Computational redesign of a minibinder against a DUF4303 domain-containing protein

The target is a DUF4303 domain-containing protein from Haemophilus, and the sequence shown may be one domain of it.

Target sequence: MREEIISSIQNLVNYLKNKDYWNDINSFCLYTDEDLMSLSLLFNTNSYYTHTLDPEYPLTFKFMPSEWYSETIKLEEDEILYNNTFFKEIEEELRKIQFGERSKIPNLYKQLIEAMKYCISTGVFPKKESNIYLVMKSDNYNGKDILKDNRELNSDKINSELKDFVKNEL

The binder is a 75-residue minibinder built from three helices.

Starting binder sequence: MSEEIRRAAQELLRRAREYKEAMRNPGSLTPEEEERAGDAFDARQAARKRFNRLIVGLPHEDRLRLRREMRRRIA

Folding the sequences together gives this model.
């Protein structure tokens, strides 16, 4: 499944390159649910961050993908992103694993992290040192897991900010 | 909290409970039960997406409070 995840990320990022906001994107999160039956790539722009952040919670707006620009996209704005088109086949496979090949479940989240790490290291994403890269579950706010899962995806500076987020805002 | 947000929150809780019940014994589901669990998952995810989109316009403190409350009640 790792290779299929990498392919879907590549296709979505290539699609995003055609958007007016492409050069303003500074954050990516491979995002799933607590049962590992959904998958999407969420993203944020610098403009959306600066125009929407609450200055008392700057790290929440930086590191919680639920606060990001990608969550505001409506059907009439972008049907492909709204419907999660690039990940639909993977979501069908995830459901089959959940109901049939349950022995594969413990390894799935590791595959998400490895896929994201591969995409970062091979230049799928824009080469900006300040970019944020995350893998997260929608209902898991366990700070220890967030730090552990994302440590190898980001610079030391970003990881220091993530630690502050977990300590002070989560 | 607006009435629309309250209704979306209640719908999300209802769908989450239905999904949790459908997945009580996930290794023992019949094909019919698997179909119902899949439909319940889709319904919960759609309800979560609608709720999250409705609260985008709220002040951050309210969004944070609502997200924390929903997380506790769904778990």
């Amino acid at each position: 499944m790792r290779e299929e995840i990498i392919s879907s990320i590549q296709n979505l990022v290539n699609y995003l390159k055609n958007k007016d906001y492409w050069n303003d994107i500074n954050s990516f999160c491979l995002y799933t649910d607590e049962d590992l039956m959904s998958l999407s790539l969420l993203f944020n722009t610098n403009s959306y961050y600066t125009h929407t952040l609450d200055p008392e919670y700057p790290l929440t707006f930086k590191f919680m993908p639920s606060e990001w620009y990608s969550e505001t996209i409506k059907l009439e704005e972008d049907e492909i992103l709204y419907n999660n088109t690039f990940f639909k086949e993977i979501e069908e496979e995830l459901r089959k694993i959940q109901f049939g090949e349950r022995s594969k479940i413990p390894n799935l989240y590791k595959q998400l992290i490895e896929a994201m790490k591969y995409c970062i290291s091979t230049g799928v994403f824009p080469k900006k040192e300040s970019n944020i890269y995350l893998v997260m579950k929608s209902d898991n706010y366990n700070g220890k897991d967030i730090l552990k899962d994302n440590r190898e995806l980001n610079s030391d500076k970003i990881n220091s900010e993530l630690k502050d987020f977990v300590k002070n805002e989560l | 909290m607006s009435e629309e947000i309250r209704r979306a929150a209640q719908e999300l809780l209802r769908r989450a409970r239905e999904y949790k019940e459908a997945m009580r014994n996930p290794g023992s589901l019949t094909p019919e039960e698997e179909e119902r669990a899949g439909d319940a998952f889709d319904a919960r995810q759609a309800a979560r997406k609608r709720f999250n989109r409705l609260i985008v316009g709220l002040p951050h403190e309210d969004r944070l409070r609502l997200r924390r409350e929903m997380r506790r009640r769904i778990a």

The site on the target combines several kinds of surface. One loop carries the acidic residues Asp33, Glu34 and Asp35, followed by Met37 and Ser38. A helix beside it offers Arg95, Gln98, Phe99 and Arg102. Further along lie Thr72, Ile73 and Tyr82, then a patch with Asp54, Glu56, Tyr57, Thr60, Phe61 and Glu67, and at one edge Tyr141.

In the starting model, the binder's helix 1 and the loop after it bring Met23, Pro26 and Leu29 to the target's Phe99. Helix 2 lays Phe41 against Asp33, Met37 and Ser38, pairs Asp42 with Arg95, and sends Arg44 and Arg48 toward the acidic loop. Helix 3 places His60, Arg63, Arg67 and Arg71 along the remaining patch.

All the structures here, and every change in binding, come from a structure prediction model's own scoring; nothing has been tested in the lab. Each mutant is built on the running best and compared with it.

Mutant 1. The first mutation is E61D, in helix 3 of the binder. Predicted binding affinity following E61D turns out essentially unchanged, so the running best stays as it is. Glu61 makes no steady contact with the target, while Asp61 forms an H-bond to the target's Tyr57. In the same model, the binder's Arg53 loses its H-bonds to Tyr82 and to the backbone of Ile73. The new contact and the lost ones may roughly offset each other.

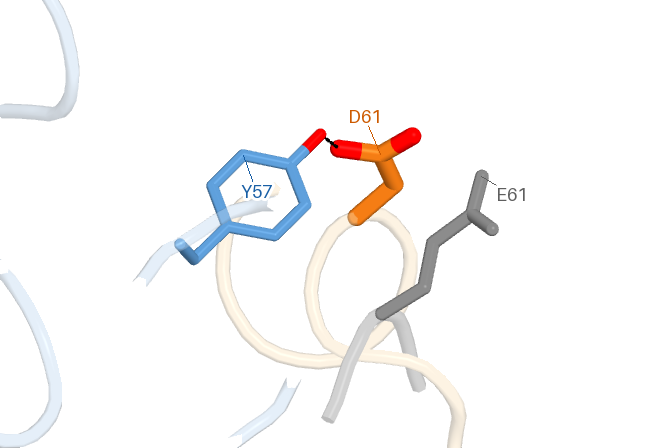
Close-up of E61D near the target's Tyr57, with the old side chain in gray, the new one in orange and the target's residue in blue. These views use one predicted model apiece and draw its polar contacts as dashes; the description keeps to bonds found in a majority of the models.

Mutant 2. Next comes F41Q, in helix 2. On this prediction, F41Q would make binding weaker, and the mutation is dropped. Phe41 rests its aromatic ring on the target's Asp33, Met37 and Ser38. With Gln41 the model settles on no reliable placement, so its new contacts cannot be read. A likely reason for the loss is that a polar side chain replaces a large aromatic one beside Met37.

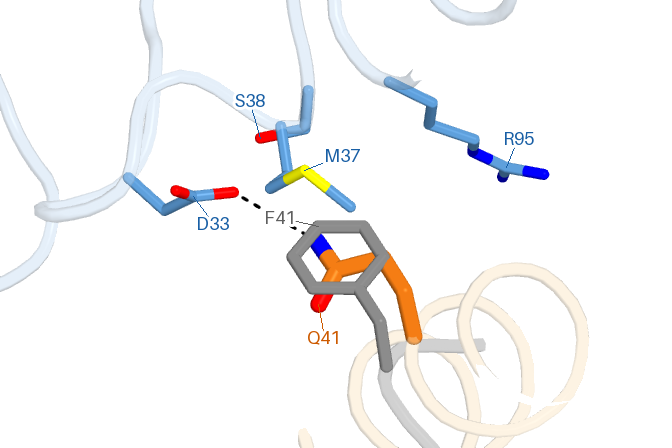
Close-up of F41Q with the target's Asp33, Met37, Ser38 and Arg95.

Mutant 3. The mutation is G38N, also in helix 2. The complex between the target and the G38N variant is predicted to bind more tightly than the running best, so Asn38 is carried forward. Gly38 has no side chain and only grazes the target's Arg95 and Phe99. Asn38 forms an H-bond to Arg95 and lies against Phe99, and the neighboring Phe41 now touches Arg95 as well. The gain probably reflects a small polar side chain filling space that glycine leaves empty.

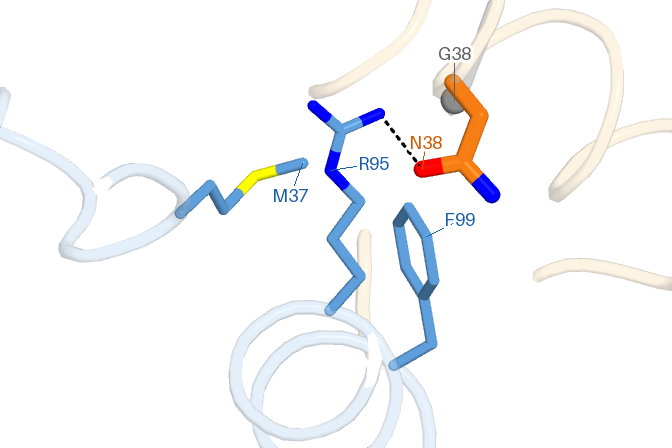
Close-up of G38N with the target's Met37, Arg95 and Phe99.

Mutant 4. Three mutations arrive together: P26N in the loop after helix 1, and E34R and R53E in helix 2. With P26N, E34R and R53E, predicted binding weakens by a large margin, and none is kept. Pro26 gives up its contact with the target's Arg102, and Asn26 only brushes Gln98. Arg34 still touches Phe99, as Glu34 did. Arg53 had an H-bond to the backbone of Ile73 and lay against Tyr82; Glu53 keeps only a faint touch on Tyr82. The lost contacts at positions 26 and 53 may both contribute, but the trio cannot be separated.

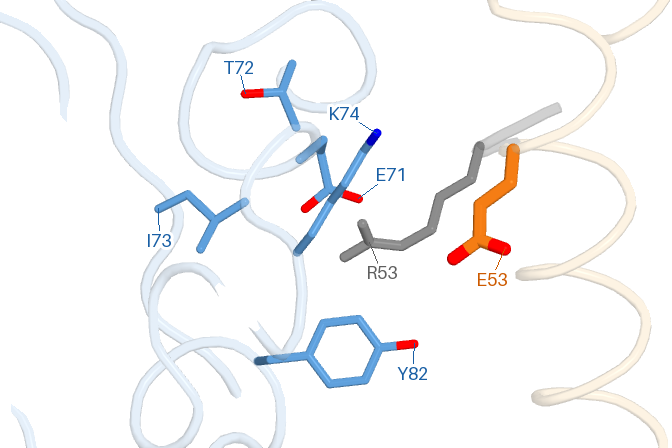
Close-up of R53E with the target's Glu71, Thr72, Ile73, Lys74 and Tyr82.

Mutant 5. This mutant changes three positions in helix 3: H60R, R67Y and R71K. Predicted binding affinity following H60R, R67Y and R71K turns out lower, and the running best stands. His60 had an H-bond to the backbone of Thr52 and contacts with Thr52, Asp54 and Phe61; Arg60 turns to Tyr57 and Glu169 instead. Tyr67 loses the salt bridge to the target's Glu67 and meets Tyr141, while Lys71 makes only slight contact with Asp139. The whole binder shifts, and Lys49 lets go of Tyr82. Losing a positive charge opposite Glu67 is one plausible cost, though no single mutation can be blamed.

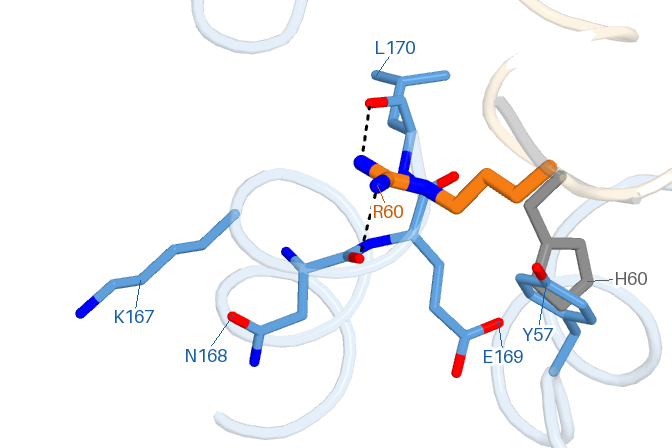
Close-up of H60R with the target's Tyr57, Lys167, Asn168, Glu169 and Leu170, the old binder laid onto the new pose.

Mutant 6. A single mutation follows, L64M in helix 3. On this prediction, L64M alone would make binding weaker, and Leu64 is retained. Leu64 sits against the target's Tyr57, Thr60 and Glu67, whereas Met64 leaves them and has only a marginal touch on Tyr141. Arg44 gains a salt bridge with Asp35, but Met23 loses Gln98. The lost packing around Tyr57 and Thr60 probably outweighs the new salt bridge.

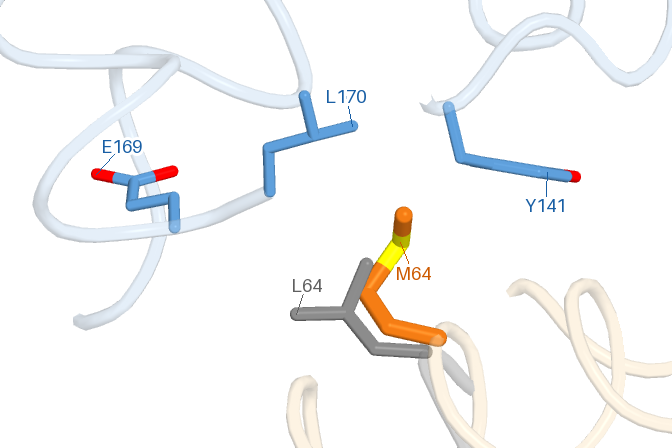
Close-up of L64M with the target's Tyr141, Glu169 and Leu170, the old binder laid onto the new pose.

Mutant 7. The mutation is D42N, in helix 2. The complex between the target and the D42N variant is predicted to bind less tightly than the running best, so Asp42 remains. Asp42 forms a salt bridge with the target's Arg95; Asn42 is close in size but neutral, and keeps only an H-bond to it. Other contacts appear, including Tyr19 on Met37 and a salt bridge from Arg44 to Asp35, yet they do not make up the difference. The missing negative charge opposite an arginine is the likeliest reason.

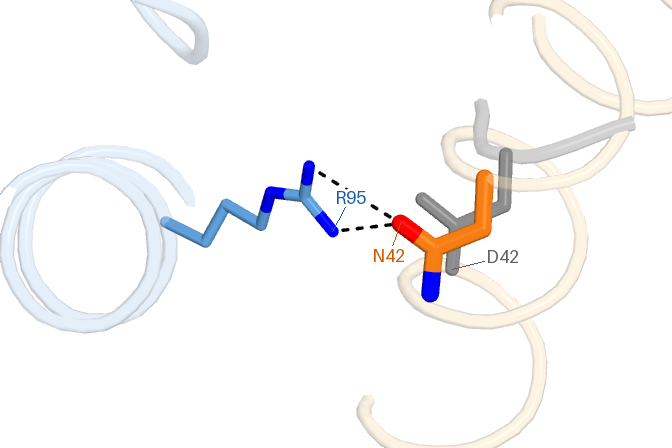
Close-up of D42N with the target's Arg95.

Mutant 8. Here the mutation is S28N, in the loop between helices 1 and 2. With S28N, predicted binding weakens, and Ser28 stays. Neither Ser28 nor Asn28 has a steady contact with the target. The only recorded change is elsewhere, where Met23 loses its contact with Gln98. The contacts do not really explain this result.

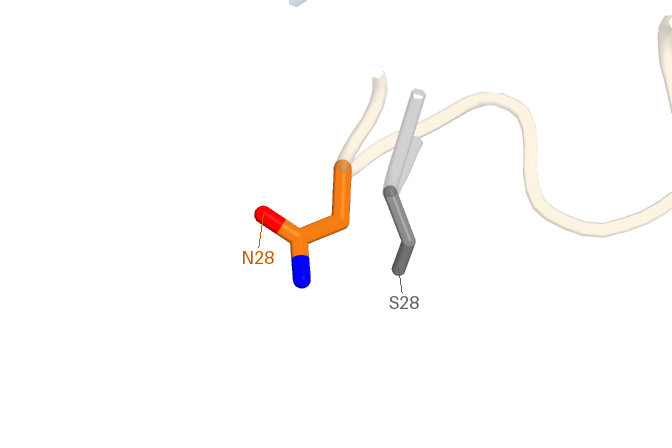
Close-up of S28N, with no target residue close enough to be drawn.

Mutant 9. Position 41 returns with F41L. Predicted binding affinity following F41L turns out much lower, and Phe41 is kept. In the running best, Phe41 covers the target's Asp33, Met37, Ser38 and Arg95. Leu41 holds on to Met37 and Arg95 but loses Asp33 and Ser38. Tyr19 picks up Met37, while Met23 loses Gln98. Leucine is also hydrophobic, so the smaller size and the missing aromatic ring are the likely problem.

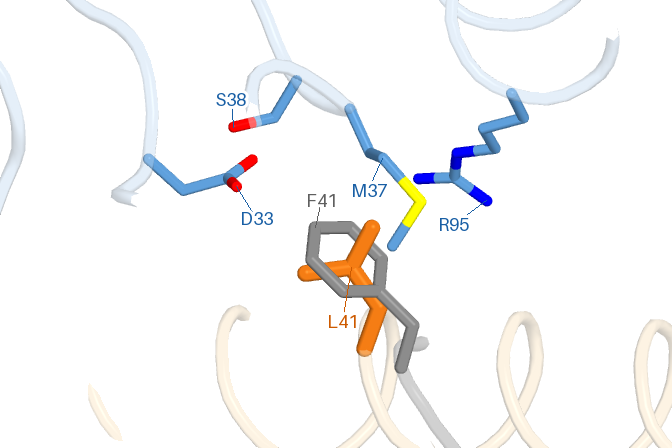
Close-up of F41L with the target's Asp33, Met37, Ser38 and Arg95.

Mutant 10. Three arginines change at once: R53I in helix 2, with R68Q and R71W in helix 3. On this prediction, R53I, R68Q and R71W together would make binding weaker, and all three are set aside. Ile53 loses the H-bond to the backbone of Ile73 and the contact with Tyr82. Gln68 loses the H-bond that Arg68 made to the backbone of Glu169. Trp71 leaves Tyr141 but gains an H-bond to the backbone of Asp139. Isoleucine's side chain cannot form H-bonds, which may be part of the cost, but the three effects are not separable.

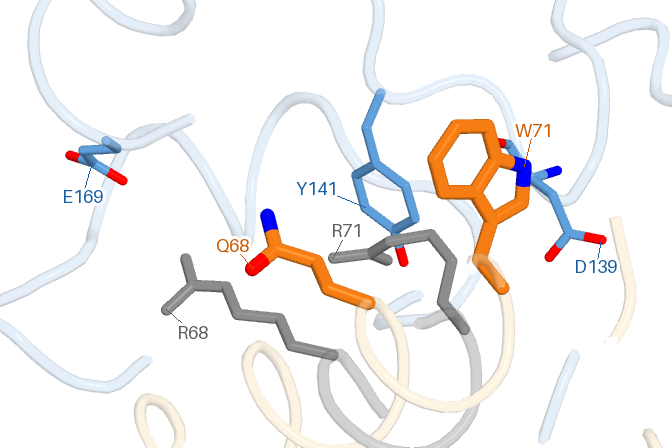
Close-up of R71W and R68Q with the target's Asp139, Tyr141 and Glu169.

Mutant 11. H60R now appears alone. The complex between the target and the H60R variant is predicted to bind far less tightly than the running best, so His60 stays. Arg60 abandons Thr52, Asp54 and Phe61 for Tyr57, Asn168 and Glu169. The binder shifts again, and Arg63 loses its salt bridge with the target's Glu67. The longer arginine probably does not fit where histidine sits, so even on its own this mutation is costly in the model.

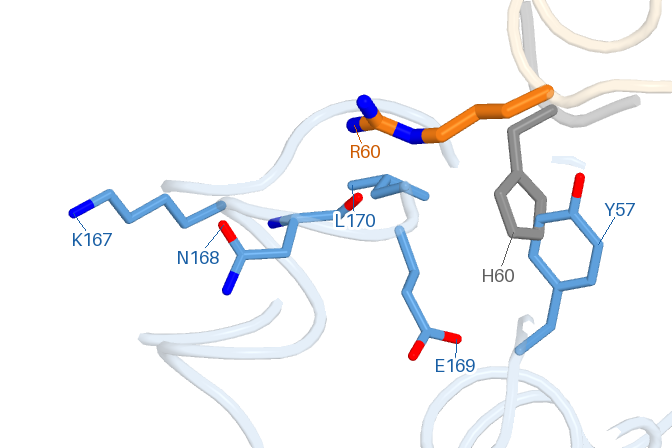
Close-up of H60R as a single mutation, with the target's Tyr57, Lys167, Asn168, Glu169 and Leu170, the old binder laid onto the new pose.

Mutant 12. The mutation is M23L, near the end of helix 1. With M23L, predicted binding weakens severely, and Met23 is retained. Met23 spans the target's Gln98 and Phe99, while Leu23 reaches only Phe99. Leu64 also loses Thr60. Both side chains are hydrophobic, so methionine's greater length is a reasonable explanation, although the size of the drop seems large for so few lost contacts.

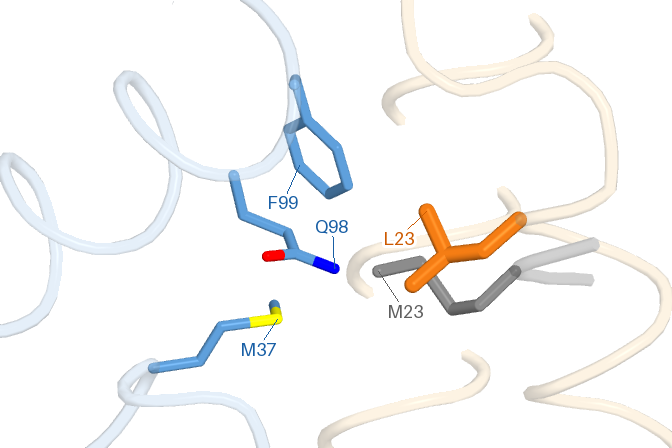
Close-up of M23L with the target's Met37, Gln98 and Phe99.

Mutant 13. Position 34 in helix 2 changes through E34Q. Predicted binding affinity following E34Q turns out higher, and Gln34 joins Asn38 in the running best. Glu34 and Gln34 both lie against the target's Phe99, so the list of contacts is the same. What differs is charge: the two side chains are nearly equal in size, but glutamine is neutral, which probably suits an aromatic neighbor better.

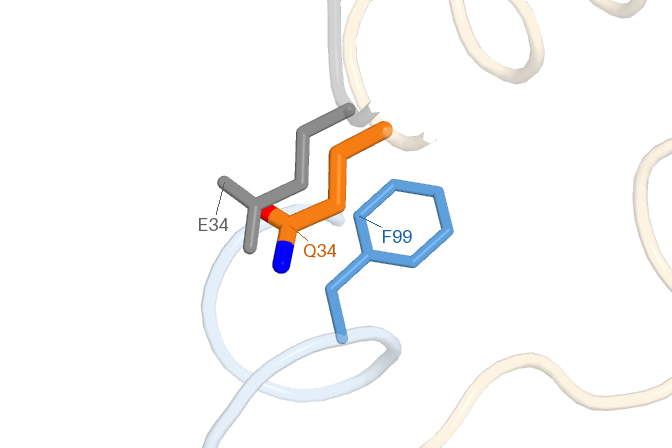
Close-up of E34Q with the target's Phe99.

Mutant 14. Three mutations come together: R53Q and V56I in helix 2, and L64M in helix 3. On this prediction, R53Q, V56I and L64M would make binding stronger, and all three are carried forward. Arg53 had an H-bond to Tyr82; Gln53 has one to the backbone of Ile73. Val56 made no steady contact, but the larger Ile56 reaches the target's Thr72. Met64 gives up Tyr57 and Thr60. There are other losses, including Asn38's H-bond to Arg95 and Arg48's salt bridge with Asp139. Since L64M alone looked unfavorable in an earlier background, the benefit may come from positions 53 and 56, but nothing here isolates it.

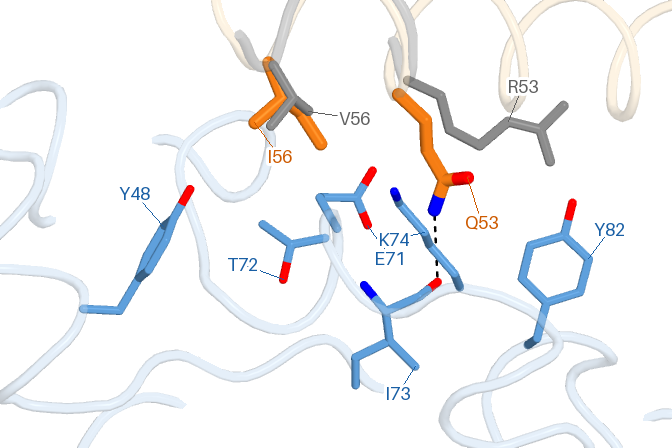
Close-up of R53Q and V56I with the target's Tyr48, Glu71, Thr72, Ile73, Lys74 and Tyr82.

Mutant 15. The mutations are N25G in the loop after helix 1, and R68K and R71K in helix 3. The complex between the target and the N25G, R68K and R71K variant is predicted to bind far less tightly than the running best, and none is adopted. Positions 25 and 68 have no steady contact before or after. Lys71 still touches Tyr141 but trades its H-bond there for one to the backbone of Asp139. Pro26 loses both Phe99 and Arg102, even as Asn38 regains its H-bond to Arg95. Glycine's flexibility may disturb the loop that holds Pro26, but the trio leaves this open.

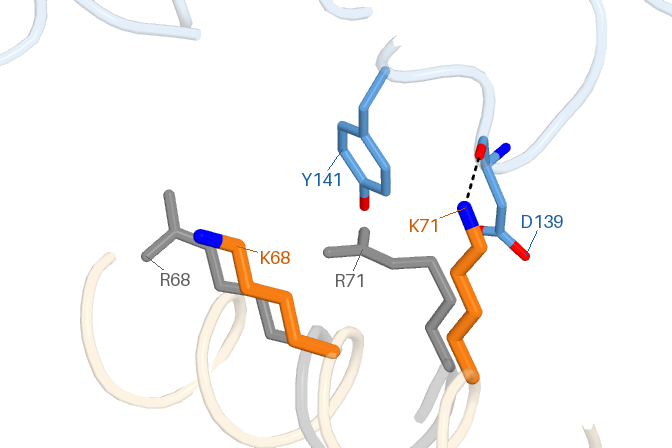
Close-up of R71K and R68K with the target's Asp139 and Tyr141.

Mutant 16. The mutation is A37D, in helix 2. With A37D, predicted binding weakens by a wide margin, and Ala37 stays. Both Ala37 and Asp37 touch the target's Phe99, but Pro26 loses Phe99 and Asn38 loses Arg95. A charged, larger side chain probably sits poorly against an aromatic ring where a small nonpolar one fitted.

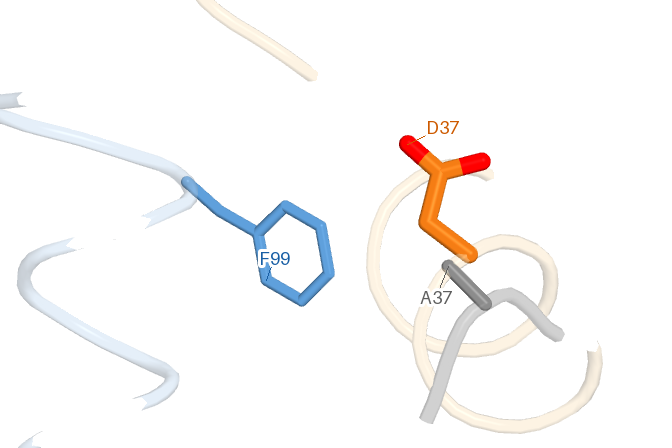
Close-up of A37D with the target's Phe99.

The best design overall is mutant 14. It carries E34Q, G38N, R53Q, V56I and L64M, and its predicted binding is far stronger than that of the starting design.

Final binder sequence: MSEEIRRAAQELLRRAREYKEAMRNPGSLTPEEQERANDAFDARQAARKRFNQLIIGLPHEDRMRLRREMRRRIA

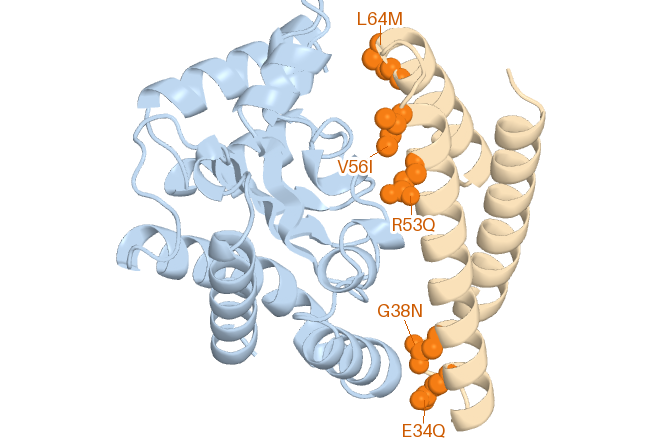
The whole final complex, with the target in pale blue, the binder in pale orange, and the side chains that differ from the start as orange spheres.

What this target wants from a binder, as far as these predictions go, begins at Phe99. The predictions favor a mostly uncharged surface around it: Met23, Pro26, Leu29, Gln34 and Ala37 all touch it in the final model. Position 23 favors methionine over the shorter leucine. Position 34 favors neutral glutamine over glutamate, and position 37 favors small alanine over aspartate.

Next to this, position 41 calls for an aromatic side chain over Met37 and its neighbors, since neither glutamine nor leucine replaces phenylalanine well in the model. Arg95 calls for a negative charge, supplied by Asp42. Asn38 beside it is better than glycine, though its H-bond to Arg95 is not essential, because that bond is absent from the best design.

On helix 3, position 60 favors histidine, and arginine there is best avoided. Arg63 and Arg67 offer positive charge to the target's Glu67, which makes chemical sense, but position 67 was changed only in company and position 63 never. Arg71 was also changed only alongside other residues, so the case for keeping it is suggestive.

Near Ile73 and Tyr82, glutamine at position 53 and isoleucine at position 56 belong to a favorable set, while glutamate and isoleucine at position 53 appeared only in unfavorable ones. Their separate effects are unknown. L64M deserves particular caution: it looked unfavorable alone and acceptable only with those partners. Finally, S28N shows that a residue without target contacts can still matter in the model, so loop changes are best checked one at a time.